# Recognition of HPr by a nanobody

A protein surface that mixes polar, charged and nonpolar side chains poses a problem for any binder: it must cover the nonpolar groups without stranding polar ones away from water. Such a site is found on the phosphocarrier protein HPr from Mycoplasmataceae, where helices and neighboring loops present all three kinds.

Target sequence: MKKINVTIIDPVGLHARPASVVVQAANEFESDITIKNGSHEGNLKSIMNVMAMQISEGTNIDIIANGSDEEKAIEKLNEVLKTNKLI

Starting nanobody: QVQLVESGGGLVQAGGSLRLSCAASGRASKIHSVGWFRQAPGKEREFVAAIIRSSGSTYYADSVKGRFTISRDNAKNTVYLQMNSLKPEDTAVYYCAAILAEGLDVTDIEFYPYWGQGTQVTVSS

Predicted complex (target, then binder):
């Protein structure tokens, strides 16, 4: 199991287009990938779940990968978040 | 690690036909849908057609409906675009692109993170 903790800095948060970028990167991997926002958590591979979490600018989240490719999954997700200036 | 390679472009006279192929490799089994887009000189890249791999559901831009047919061969990880009754206005670089997640608008270029390098289609009058 691998985890990162990050804070969203994008002014519109993880909505529509930013959310789709992260969700699609997660879908490259076999690992189960969870996103946590305090009391809310769910599957990071689901665009519906991420949109429903209504993650805004300044929100602190955990991303947790568990599976055979968990290290590569976390590495890729961190890279995608940084490259797209979401963190 | 999804890689897409287009092939089948070329020069054809108006009224003719071409068949484009989009071959996927790497994590190709993770692809949810494939779309074709095109970019004519001096214009923005525009949606042409899309197919959902699992259901076979298809979507077409109005400008190509009835002339173009998108299909897939999941065993070969390949999507095809059959282009019939070609017009000079169809001249463009054609790109295939992929979406991995379900629930996204497959006609919206903004949701496609994975792209091929493109293949030129030139339709002479």

Residues are numbered sequentially along each chain, with no antibody numbering scheme. All structures and changes in binding described here came from computation, not experiment.

In the starting model, the nanobody's CDR3 loop lay along the helix bearing target R17, S20, Q24, N27 and E28, and also reached I47 on another helix. CDR1 formed salt bridges with the target's loop residues E30 and D69. Each mutant carried one substitution and was compared with the running best, initially the starting nanobody.

## Y114L

Y114 in CDR3 hydrogen-bonded to target E28 and rested against it. With leucine in its place, predicted binding was essentially unchanged, and the starting design was retained. L114 made no stable contact, while binder L100 shifted from target N27 toward Q24. The tyrosine's hydrogen bond apparently contributed little, perhaps because water solvates an exposed glutamate just as well.

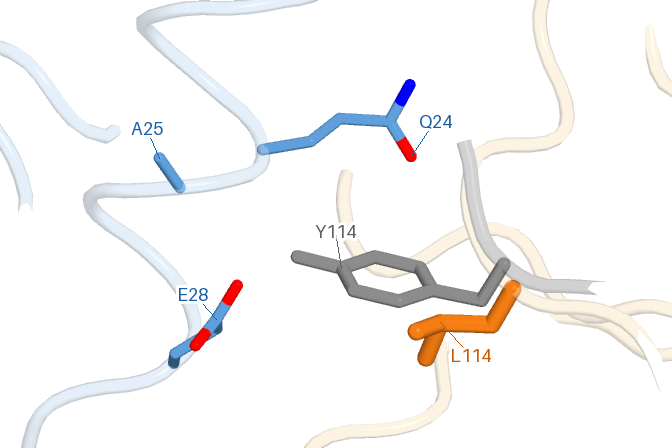
Y114L near target Q24, A25 and E28, with the old side chain gray, the new one orange and target residues blue. Here and below, any dashes link polar atoms that lie close in one sampled model; a bond that most other predictions lack is treated as absent in the text.

## G103R

G103 in CDR3 only grazed target I47. Arginine here came out far behind in the prediction and was discarded. The mutant could not be placed on the target with confidence, so its contacts are unknown. A long, positively charged side chain may have been a poor fit, but that remains conjecture.

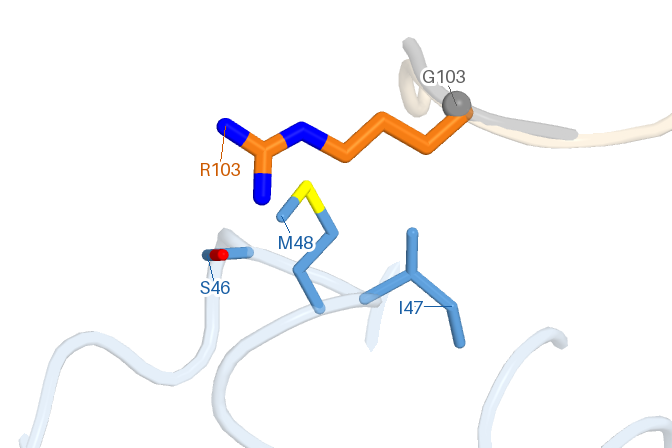
G103R, overlaid on the earlier design's pose, beside target S46, I47 and M48.

## G103D

The same glycine, with its marginal contact to target I47, was next replaced by aspartate. Predicted affinity increased, and this mutant became the running best. D103 lay against target M48. A short side chain may have added contact without crowding the loop, and a negative charge may suit the start of the helix carrying I47 and M48.

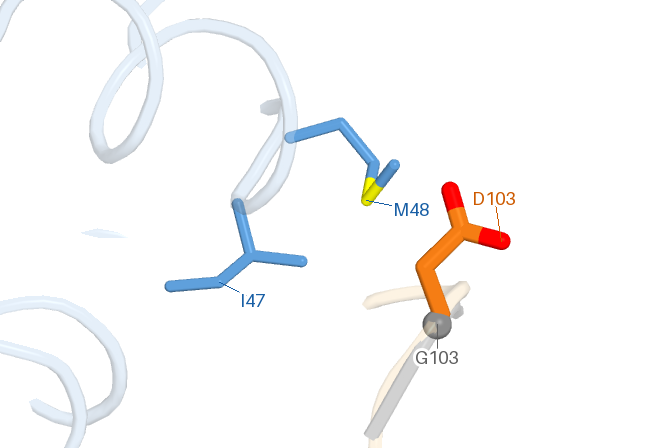
G103D beside target I47 and M48.

## P113L

P113 in CDR3 rested on target Q24. Substituting leucine greatly improved predicted binding, and G103D/P113L became the running best. L113 kept the contact with Q24 and extended to target V21. Its longer side chain probably shielded nonpolar surface that the proline ring could not reach.

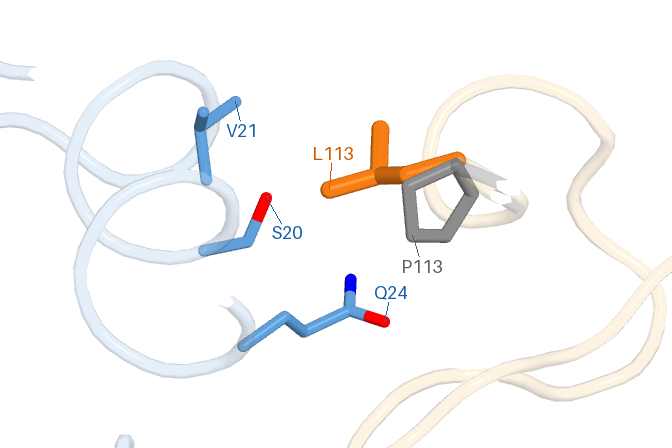
P113L with target S20, V21 and Q24.

## E102D

E102 in CDR3 brushed target I47. Shortening it to aspartate was expected to hurt binding, and the substitution was dropped. D102 had no lasting contact, although its neighbor D103 gained hydrogen bonds to target S46 and the backbone of I47. The contacts do not readily explain the result; extra hydrogen bonds in a model need not signal an improvement.

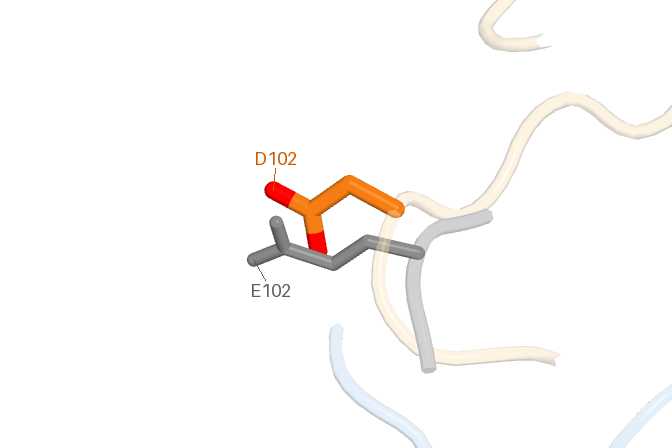
E102D, with no target residue near enough to be drawn.

## E110W

E110 in CDR3 lay against target R17 in the running best, without the salt bridge seen in the starting model. Tryptophan left predicted affinity about level and was not adopted. W110 touched both R17 and V21 of the target. Its added surface may have offset the lost charge attraction, or this position may simply matter little.

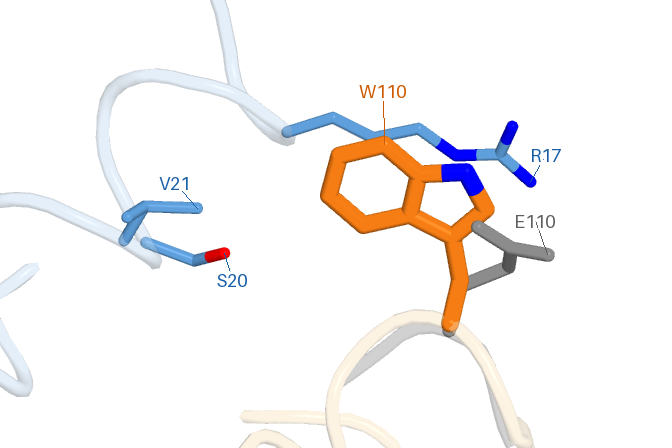
E110W with target R17, S20 and V21.

## R27K

R27 in CDR1 hydrogen-bonded to the backbone of target E28 and formed salt bridges with E30 and D69. The lysine mutant came out roughly even in the prediction, so arginine stayed. K27 lost the bridge to E30, but preserved the other interactions and leaned on E28. Either positive side chain seemed adequate for this acidic patch.

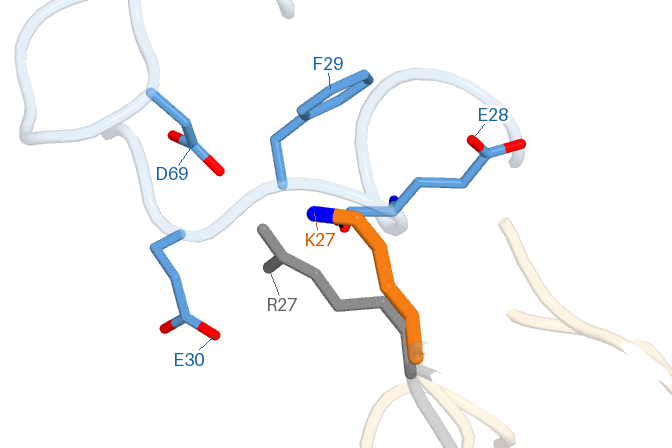
R27K among target E28, F29, E30 and D69.

## D103I

Binder D103, which rested on target M48, was changed to isoleucine. Predicted affinity fell sharply, and aspartate was kept. I103 touched both I47 and M48, an apparently natural match of nonpolar groups. That contact evidently did not compensate for losing the carboxylate or for placing a branched side chain close to the loop's backbone.

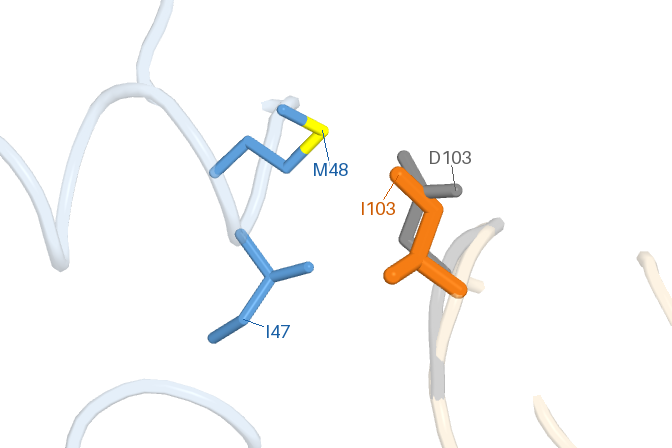
D103I beside target I47 and M48.

## D103T

Threonine was then tried in place of D103 and its contact with target M48. Predicted binding was greatly reduced, leaving the running best as it was. T103 made no stable contact, and binder L104 lost its hold on target S20 and Q24. Threonine and isoleucine are both uncharged and branched at the β-carbon, so either property could underlie their shared result.

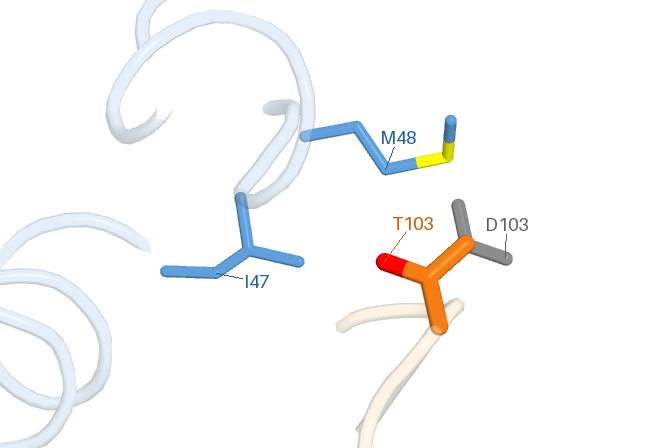
D103T beside target I47 and M48.

## L100I

L100 in CDR3 made a backbone hydrogen bond to target Q24 and lay across N27 and E28. Its isomer isoleucine finished far behind in the prediction and was rejected. I100 kept all these interactions and also pressed against Q24, so the contacts alone give no explanation. Moving the branch nearer the backbone may have strained the loop.

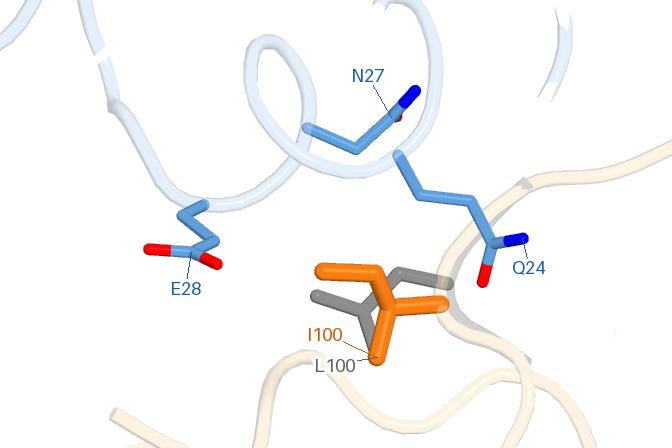
L100I against target Q24, N27 and E28.

## F111H

F111 in CDR3 covered target S20, while its backbone hydrogen-bonded to Q24. With histidine, predicted affinity decreased, and phenylalanine remained. H111 preserved the backbone bond but traded close packing on S20 for a hydrogen bond to it. The larger, nonpolar ring was probably worth more than a polar interaction competing with water.

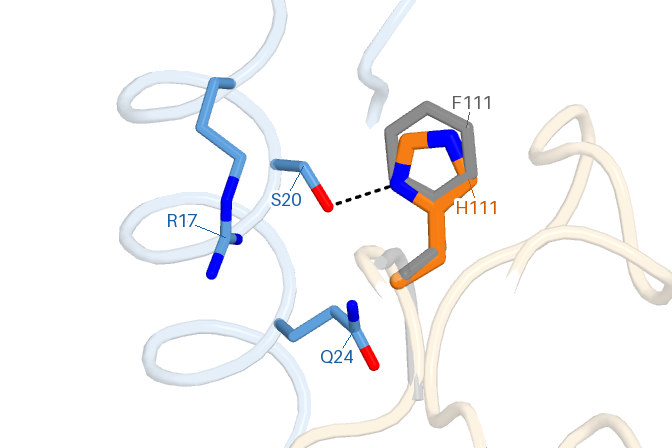
F111H with target R17, S20 and Q24.

## L113V

Binder L113 spanned target V21 and Q24. Valine reduced predicted binding and was not carried forward. V113 touched only Q24; elsewhere, binder Q1 gained a backbone hydrogen bond to target E28, and L100 slipped off N27. Like proline, valine fell short of V21, supporting the inference that reach mattered here.

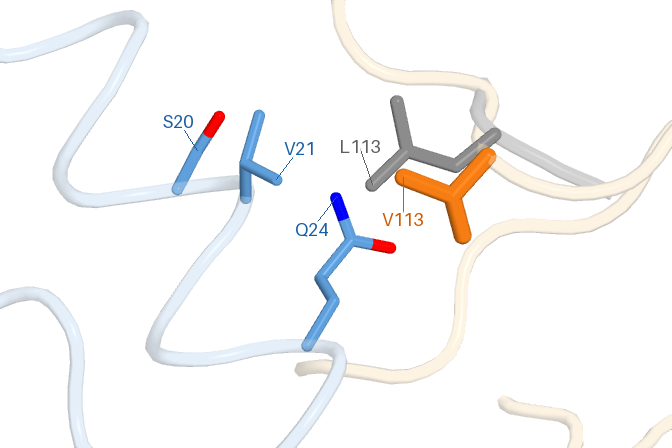
L113V with target S20, V21 and Q24.

## Y114W

Binder Y114, still hydrogen-bonded to and resting on target E28, was enlarged to tryptophan. Predicted binding barely moved, and tyrosine was retained. W114 lay against Q24 and E28 without the hydrogen bond. Together with the leucine mutant, this suggested a position tolerant of different sizes and shapes.

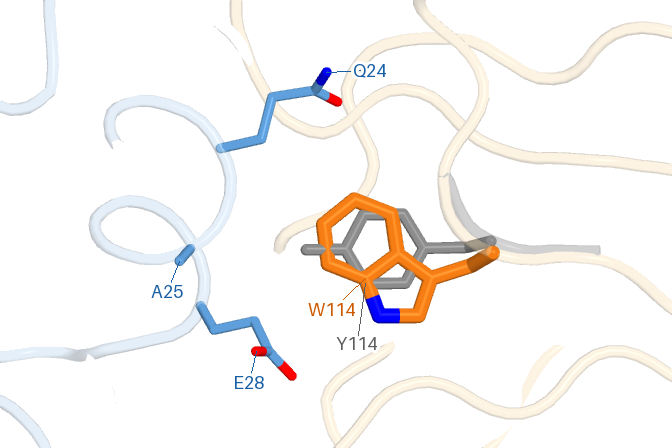
Y114W near target Q24, A25 and E28.

## K30R

K30 in CDR1 leaned on target E28 and formed a salt bridge with E30. Arginine was expected neither to help nor to hurt appreciably, so lysine stayed. R30 kept the E28 contact and exchanged the bridge for hydrogen bonds to the backbone of target N27 and F29, but approached the like-charged K45. Binder Y114 also gained a hydrogen bond to the backbone of target Q24. These gains and costs may have canceled.

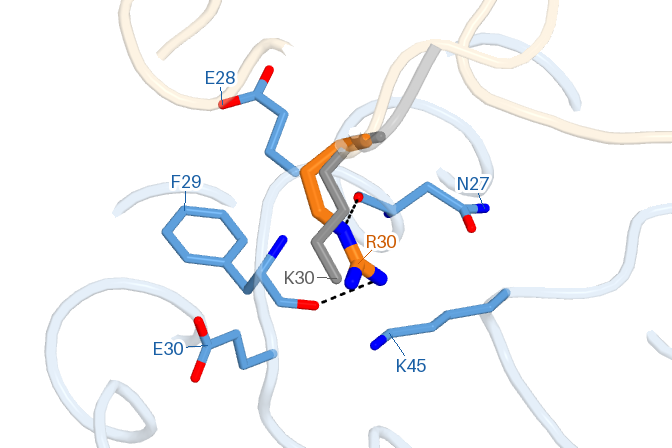
K30R among target N27, E28, F29, E30 and K45.

## L104F

L104 in CDR3 nestled between target S20, Q24 and I47. The phenylalanine mutant came out behind in the prediction and was set aside. F104 retained S20 and I47 and reached V23, but lost Q24. A flat, rigid ring probably fitted this space between helices less well than leucine.

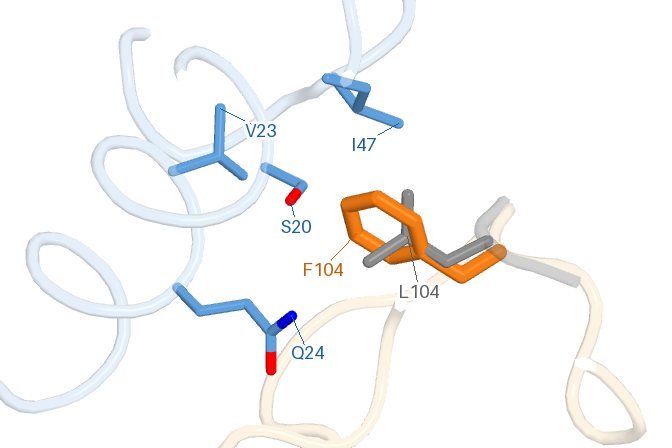
L104F with target S20, V23, Q24 and I47.

## A98H

A98, at the base of CDR3, scarcely reached target Q24. Histidine caused a large decrease in predicted affinity, and alanine was kept. H98 engaged Q24 no more closely, while binder L100 lost its packing against target N27 and Y114 its packing against E28. The added bulk likely displaced the loop it supported.

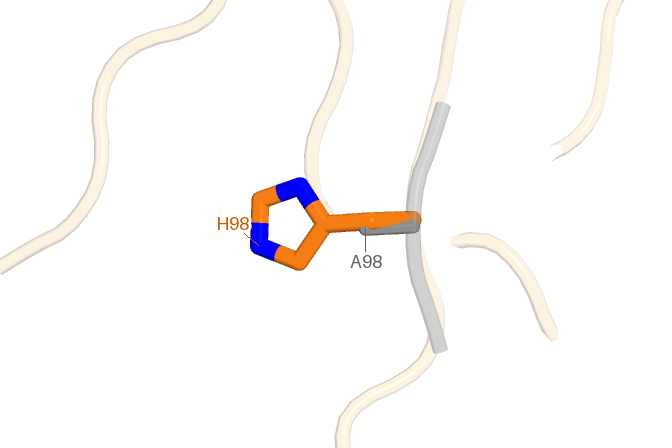
A98H, with no target residue within drawing distance.

## The resulting design

The best design overall was G103D/P113L. Its predicted binding was greatly improved over the start, and its interface was modelled with confidence.

Final sequence: QVQLVESGGGLVQAGGSLRLSCAASGRASKIHSVGWFRQAPGKEREFVAAIIRSSGSTYYADSVKGRFTISRDNAKNTVYLQMNSLKPEDTAVYYCAAILAEDLDVTDIEFYLYWGQGTQVTVSS

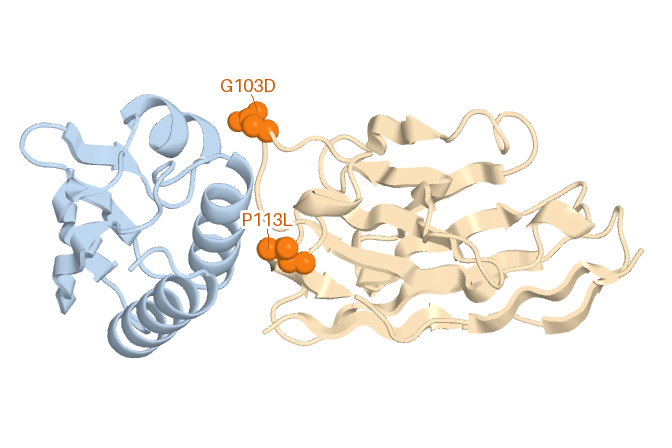
The final complex, with HPr pale blue, the nanobody pale orange and the substituted side chains of G103D/P113L as orange spheres.

## What HPr asks of a binder

The predictions favor a CDR3 fitted closely around target Q24, with backbone hydrogen bonds from binder positions 100 and 111. They favor leucine at 100 over N27 and E28, leucine at 104 between the helices, phenylalanine at 111 over S20, and a nonpolar side chain at 113 long enough to reach V21, such as leucine. Beside target M48, aspartate was the preferred residue at binder position 103.

Binder positions 110 and 114 appeared permissive. At 27 and 30, lysine and arginine served about equally against the target's acidic patch, although uncharged residues were not tested.

The predictions argue against β-branched residues at binder positions 100, 103 and 113, arginine at 103, a shorter acid at 102, phenylalanine at 104, and histidine at 98 or 111. Throughout, they appear to favor side chains that fit the surface and leave the loop undisturbed over those that merely add contacts.